# Designing a minibinder for an Actinomadura RICIN domain-containing protein

The target is a RICIN domain-containing protein from Actinomadura: MRATVRTAGRLLTAALILVSTLAMGCPDALARAPQTYRIVNADEGESAKNFPGINPAAPTPIVVDREHAGDHEVWRITGTENAYTIVNVGSDNRAVVRDGRLVGLHEGTTTWSLRRVAQGRYIIGLPGRNLVWTQDEDRAVLEPAGAEHGQLWDIIPVID

The starting binder is: GVPFRVRYEDVSAFFRLLRRLLREKGGFDVLFFRPQRGILEYEVPESFAPEVRAFLARAARRRR

Co-folded model of the target and the binder:
Amino acid sequence: MRATVRTAGRLLTAALILVSTLAMGCPDALARAPQTYRIVNADEGESAKNFPGINPAAPTPIVVDREHAGDHEVWRITGTENAYTIVNVGSDNRAVVRDGRLVGLHEGTTTWSLRRVAQGRYIIGLPGRNLVWTQDEDRAVLEPAGAEHGQLWDIIPVID
Amino acid sequence: GVPFRVRYEDVSAFFRLLRRLLREKGGFDVLFFRPQRGILEYEVPESFAPEVRAFLARAARRRR
């Protein structure tokens, strides 16, 4: 029980201070960065999900429906200002553009913009392009912004 | 390949099985055809089919 107050305590304190400084305005974000989220279409409240293919080079659709899918409807969103990477926790696929389509894929890089239109509600798009995540039936697809429905997404933190 | 229908809740365990079979039996083509209200259709190699059938039977029994 005694005096195990070692140098490790000071190192941990310094690390916490540095991390807190970088994440101004939201201390809890430092404890949870990167964070995980559900991405839910605002129209009917259906969540985006992705599943693996057995072939790691094969793209899989980003599915949007009302069904529960565990980690497959949980996304890790990391990055800053219009350069976010979106990765599905269940499939370990990235949300990317392949052959003009929005898909889940193990490889590839697509960064996304997140434009806030209300608290927790976003348009998810390609930076500098007029193409945004749009729900079409049970899929997320890319369509020009301004469609009447399906282009607003609630990005909801998953609480540990 | 041989088509199977897998419920969303079984997908993680199903893919653990498929990764094991891939290591044991070698390469294959796998198609993710379509989700339909909590069910995914997958095609697997014929050599995987007996174990996939057994897996799905066990999953169905756990739900009863």

Every structure here is predicted, and every binding outcome is computed from those structures rather than measured.

1. Problem: Does the binder mutant F32L/L40K improve binding, or is it a liability? Solution: It is a severe predicted liability compared with the starting design, which remains the reference. Binder strand residues F32 and L40 normally rest against target T60/P61 and F51, respectively, but the mutant cannot be placed reliably. Putting a charged lysine beside an aromatic ring may be costly, although the two swaps cannot be separated.

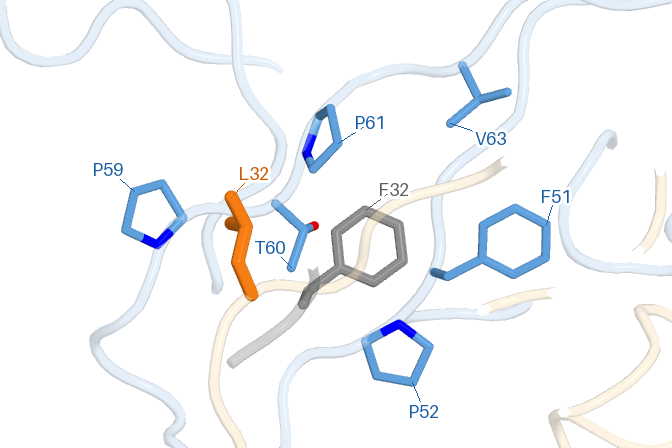
F32L, overlaid on the reference pose near target F51, T60 and P61, with the old side chain gray, the new one orange and target residues blue. Throughout, dashed lines are the polar contacts of just the one model drawn; the text counts only contacts that most of the models share.

2. Problem: After Y8K/F15M, does binding go down? Solution: Yes, predicted binding falls sharply, and the docking becomes uncertain. In the reference's first helix, Y8 lies against target K49, F51, E67 and A69 and hydrogen-bonds to target D65, while binder F15 covers target P52, G53 and I54. Lysine might seem suited to those acidic residues, but it probably cannot replace tyrosine's broad ring and well-placed hydroxyl.

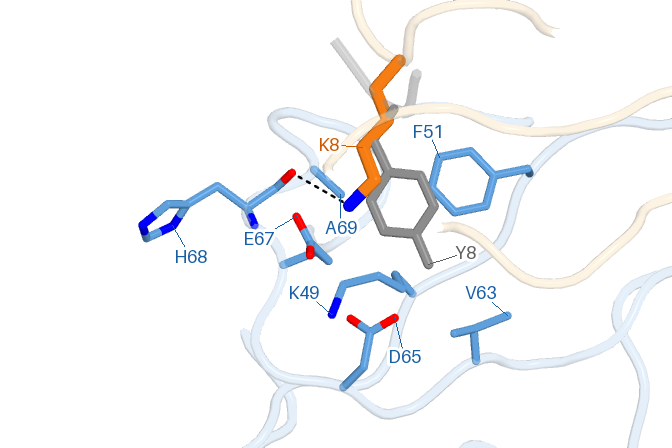
Y8K among target K49, F51, D65, E67 and A69.

3. Problem: What does Y8P/R37D do to the interaction? Solution: It greatly loosens the modelled interaction, leaving no dependable bound arrangement. The binder loop swap R37D removes a positive charge near target R66, which looks helpful in principle. Proline, however, gives up the ring and hydrogen bond of binder Y8 and may distort the helix, plausibly outweighing any electrostatic benefit.

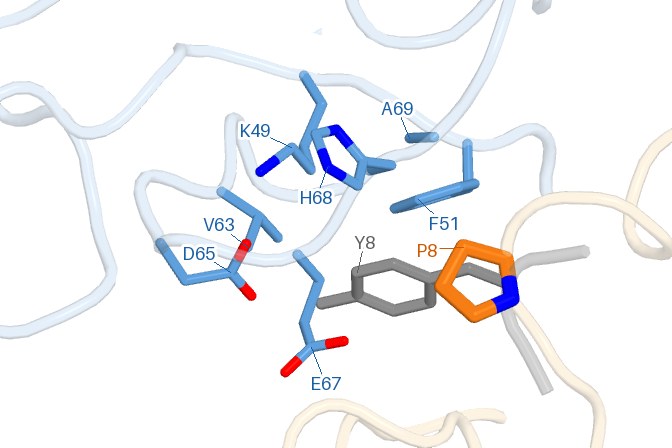
Y8P beside target K49, F51, D65 and E67.

4. Problem: How does F28Y/Y42F change binding? Solution: It erodes predicted binding, and the mutant's position is unclear. In the reference, loop residue F28 contacts target I54, and Y42, on the third strand, hydrogen-bonds to the backbone of target P52. One swap adds a hydroxyl near a nonpolar side chain, while the other removes a bonding hydroxyl. Either could contribute.

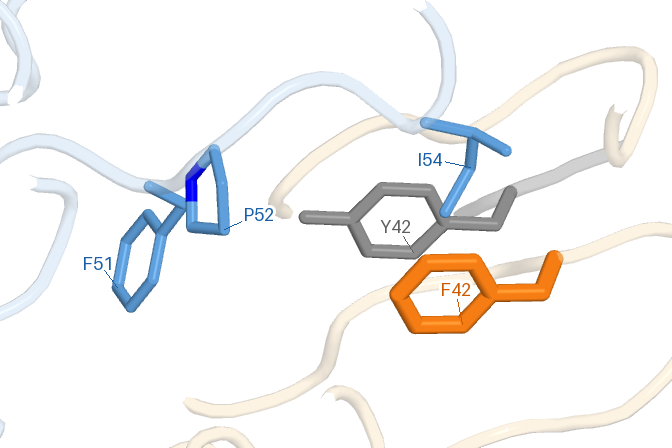
Y42F near target F51, P52 and I54.

5. Problem: Is S12E/L40I tolerated without loss of affinity? Solution: Yes, predicted affinity is about unchanged. Binder S12 only grazes target H72, whereas the longer E12 settles against it, and binder I40 preserves leucine's contact with target F51. Elsewhere, binder F33 meets target G53 and the binder's P35 backbone hydrogen-bonds to target R139, but binder F28 leaves target I54. These shifts may cancel, and neither swap is kept.

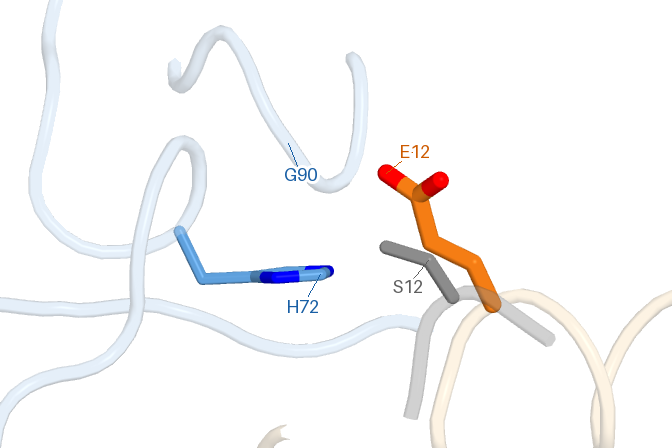
S12E with target H72 and G90.

6. Problem: Does F32Y/G38F improve binding, or is it a liability? Solution: It is a major predicted liability, with no trustworthy placement on the target. Binder G38 sits in a loop at the fringe of target D65 and E67, where a bulky ring could crowd the surface or strain the turn. F32Y also adds a polar group near target T60 and P61, so the cause remains open.

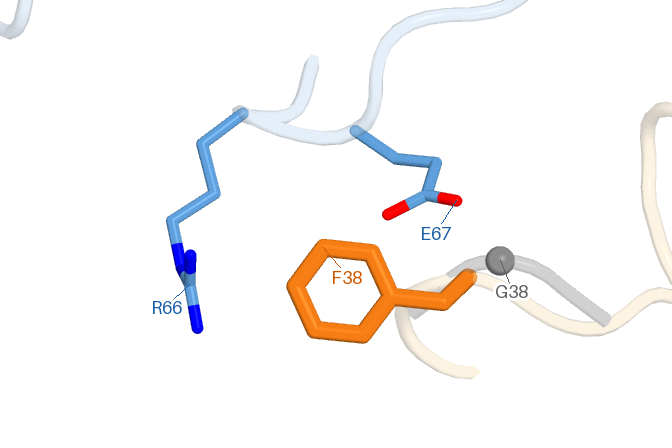
G38F next to target R66 and E67.

7. Problem: After S12N/R37E, does binding go down? Solution: Yes, it goes down in the prediction. Binder S12 has only a light contact with target H72 to lose. Glutamate at binder position 37 might attract target R66, but the acidic target residues D65 and E67 are also close. With no reliable model of this complex, contacts cannot explain the decline.

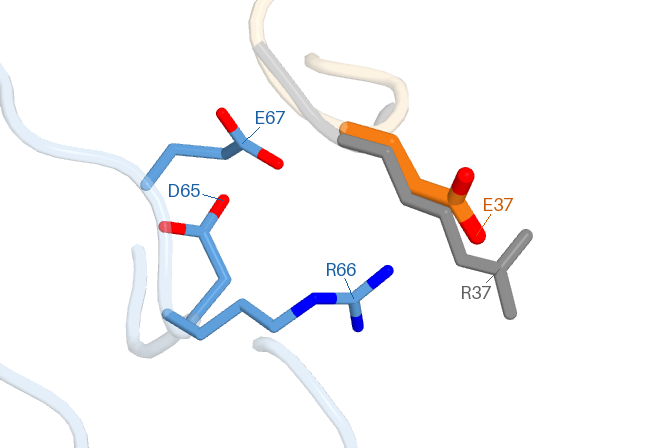
R37E beside target D65, R66 and E67.

8. Problem: What does S12F/Y42A do to the interaction? Solution: It loosens the predicted interaction drastically, and no convincing binding mode emerges. Alanine cannot supply the hydrogen bond from binder Y42 to the backbone of target P52, while phenylalanine brings considerable bulk toward target H72. Together with mutant 4, this suggests that Y42 matters, though neither mutant changes it alone.

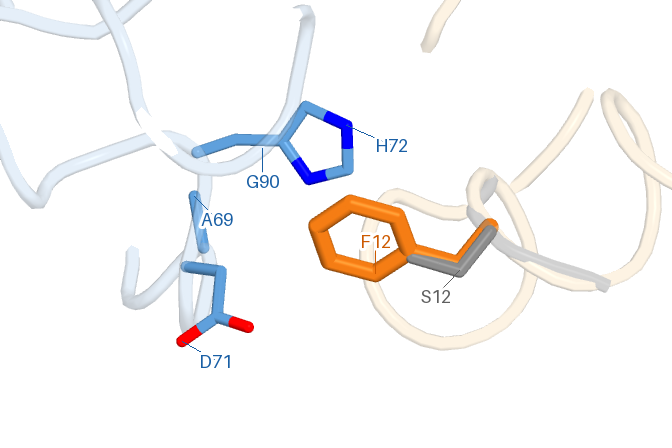
S12F, overlaid on the reference pose near target A69, D71 and H72.

9. Problem: Briefly, how does R34S/R37D change binding? Solution: It leaves computed binding roughly as is, so the reference stays. Binder position 34 loses a faint contact with target R139, binder D37 just brushes target E67, and binder F28 slips off target I54. Removing the like charge near target R66 brings no evident net reward. Because R37D is tolerated here, Y8P is the likelier culprit in mutant 3.

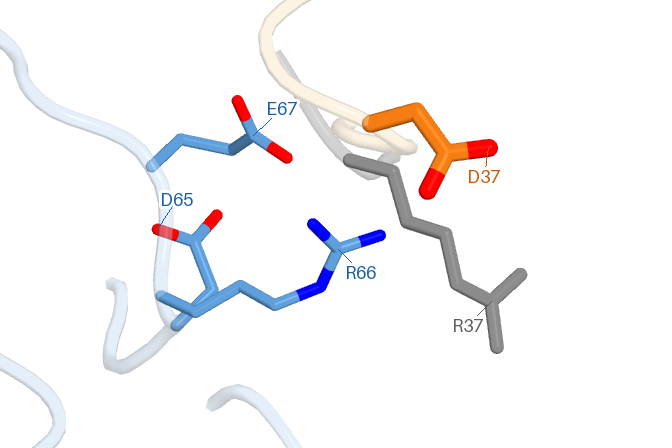
R37D near target D65, R66 and E67.

10. Problem: Is F32M/L40A tolerated without loss of affinity? Solution: Yes, and predicted affinity even improves, making this the new reference. Neither new side chain touches the target consistently, so their contacts with target T60, P61 and F51 lapse. Instead, binder P35 gains contact with target F51 and a backbone hydrogen bond to target R139. Trimming the two side chains may let the binder's second strand sit more favorably.

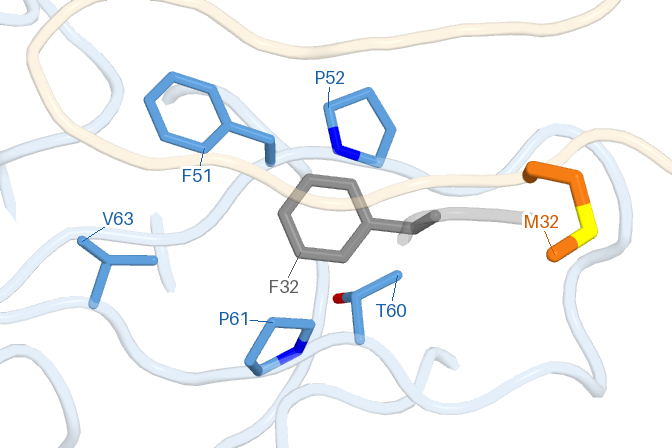
F32M with target F51, T60, P61 and V63.

11. Problem: Does L31Y/R37H, added to the new reference, improve binding, or is it a liability? Solution: It is a predicted liability. Binder position 31, on the second strand, has no lasting target contact as either leucine or tyrosine. Binder position 37 skims target D65 and E67 both before and after. The contacts do not explain this loss.

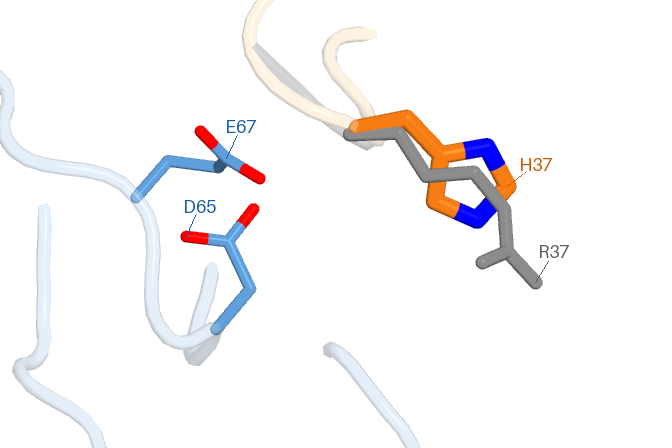
R37H alongside target D65 and E67.

12. Problem: After Q36K/Y42N, does binding go down? Solution: Yes, modelled binding drops steeply. Binder Q36 lightly touches target D65 and D138, and lysine keeps only the latter. Asparagine at binder position 42 loses the hydrogen bond to target P52, probably because it is too short. Binder V11 also parts from target P52 and H72, and a new hydrogen bond from binder S12 to target H72 apparently cannot compensate.

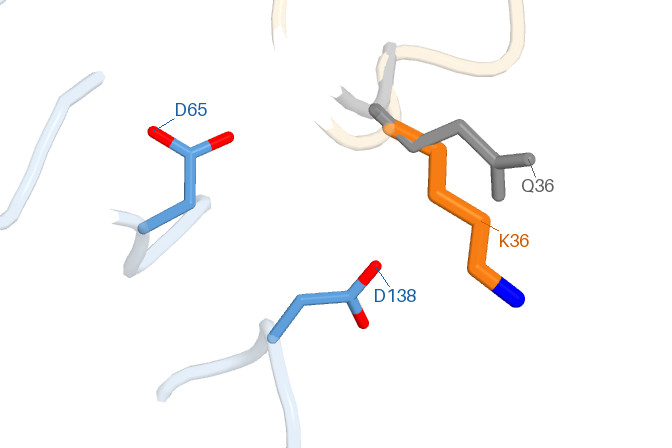
Q36K near target D65 and D138.

13. Problem: What does Y8F/F15Y do to the interaction? Solution: It severely loosens the computed interaction, leaving the binder's placement in doubt. Both helix positions remain aromatic, but binder position 8 loses the hydroxyl that bonds to target D65, while position 15 gains one beside the largely nonpolar target stretch P52, G53 and I54. Where a hydroxyl sits seems to matter greatly, although either swap could be responsible.

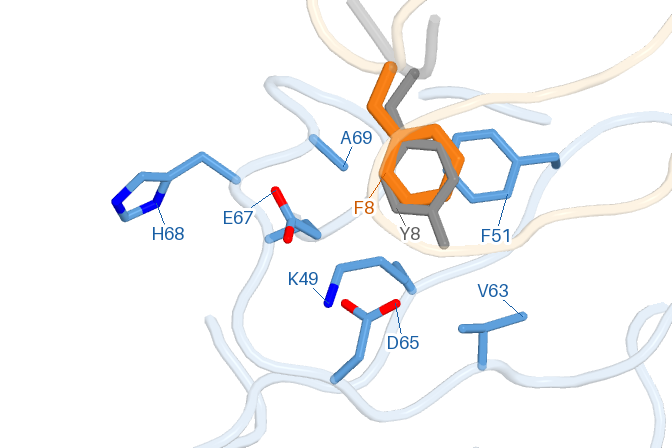
Y8F among target K49, F51, D65 and A69.

14. Problem: In short, how does F15L/L31G change binding? Solution: It erodes expected binding. Leucine at binder position 15 still meets target P52 but no longer reaches target G53 or I54. Binder position 31 stays out of regular contact, yet glycine there could make the strand less stable. Reduced coverage and a floppier scaffold are both plausible causes.

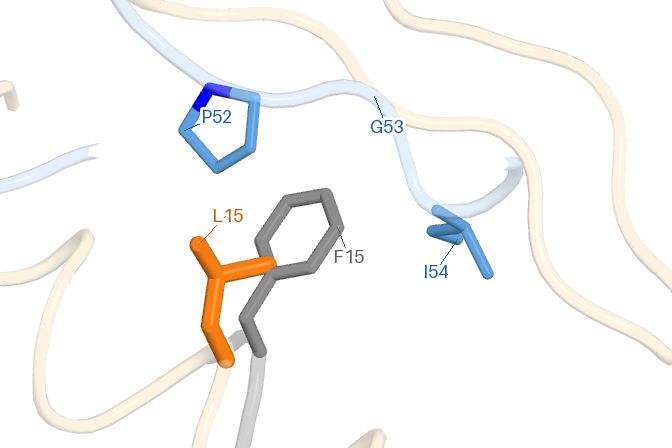
F15L beside target P52, G53 and I54.

15. Problem: Is L22I/P35V tolerated without loss of affinity? Solution: Yes, predicted affinity even rises, and both swaps join the reference. In the binder's first helix, I22 reaches target I54, which L22 does not consistently touch. Binder V35 retains proline's contacts with target F51, P61 and V63, plus the backbone hydrogen bond to target R139. The gain may reflect the added hydrophobic contact, valine's preference for strands, or both.

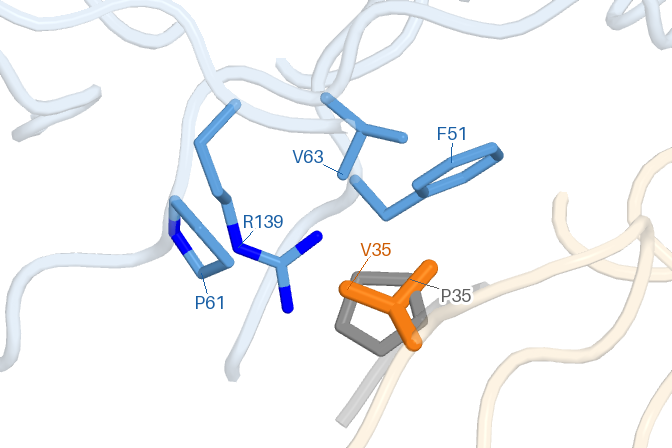
P35V with target F51, P61, V63 and R139.

16. Problem: Does S12Q/V30R improve binding, or is it a liability? Solution: It is a liability in the prediction. Binder loop residue V30 nestles against target I54 and shares a backbone hydrogen bond with it, and arginine loses both interactions. Binder Q12 merely grazes target D71 and H72. Although binder Y42 gains contact with target I54, a long, charged side chain seems a poor replacement for compact valine on this hydrophobic patch.

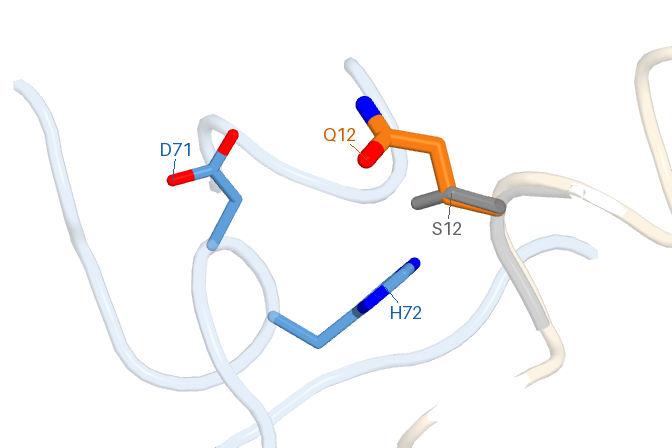
S12Q next to target D71 and H72.

17. Problem: What does F15M/F33L do to the interaction? Solution: It tightens the predicted interaction, and this mutant becomes the reference. Binder M15 gives up target G53 but holds both P52 and I54, unlike leucine in mutant 14. Binder position 33 has no persistent contact either way, while its neighbor M32 now meets target F51. Flexible methionine or a subtle strand adjustment may improve the fit. The result also points toward Y8K as the trouble in mutant 2.

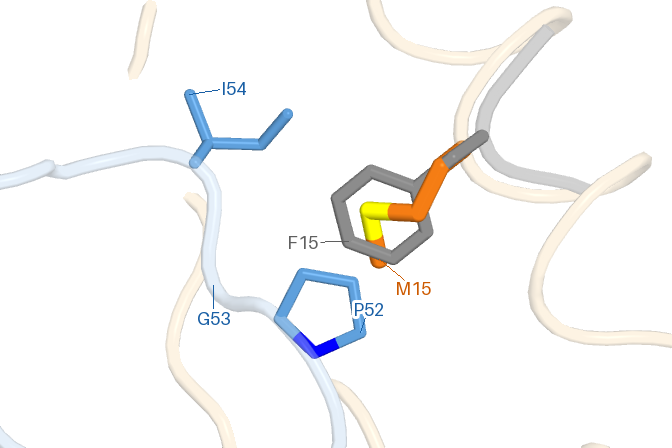
F15M near target P52, G53 and I54.

18. Problem: How does L18T/Y42R change binding? Solution: It erodes predicted binding heavily, with no credible docked structure, so neither swap is kept. Threonine is smaller and more polar than binder L18, which leans on target I54 from the helix. Arginine can donate hydrogen bonds, but may not reproduce the geometry that links binder Y42 to the backbone of target P52.

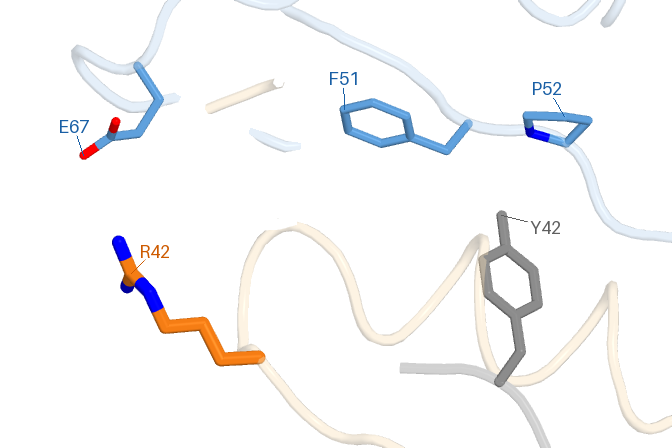
Y42R, overlaid on the reference pose near target F51, P52 and E67.

The best design overall is mutant 17, which carries F15M/L22I/F32M/F33L/P35V/L40A. Its interface is modelled with confidence, and it is predicted to bind far better than the starting design.

Its sequence is: GVPFRVRYEDVSAFMRLLRRLIREKGGFDVLMLRVQRGIAEYEVPESFAPEVRAFLARAARRRR

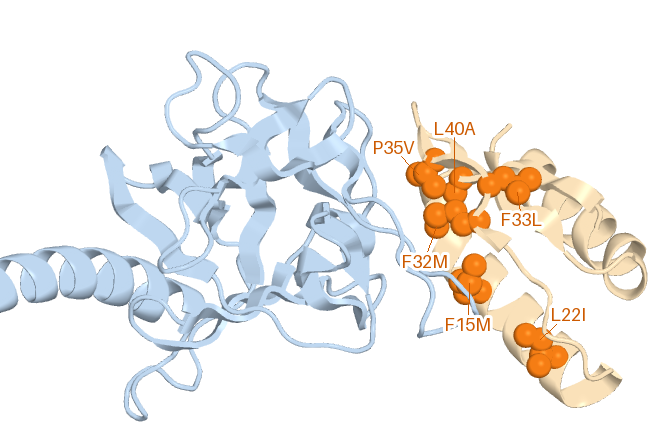
The final complex, with the target pale blue, the binder pale orange and side chains that differ from the start as orange spheres.

The predictions favor a binder that combines two tyrosine anchors with hydrophobic cover over target F51, P52 and I54. Binder Y8 lies against target K49, F51, E67 and A69 and hydrogen-bonds to target D65, while binder Y42 bonds to the backbone of target P52. Every mutant replacing either tyrosine fares worse, though each also carries a second swap.

Around these anchors, the predictions favor medium-sized nonpolar side chains. Binder V11 meets target F51, P52 and H72, binder M15 spans target P52 and I54, and binder L18, I22 and V30 surround target I54. On the binder's second strand, M32 covers target F51, T60 and P61, and V35 touches target F51 and V63 while its backbone bonds to target R139. A small alanine suffices at binder position 40.

The changes to avoid, judging from paired swaps, are removal of either tyrosine, positive charge at binder positions 30 or 40, polar groups at 15 or 18, and bulk at 38. Changing the charge at binder position 37 or enlarging position 12 shows no predicted benefit.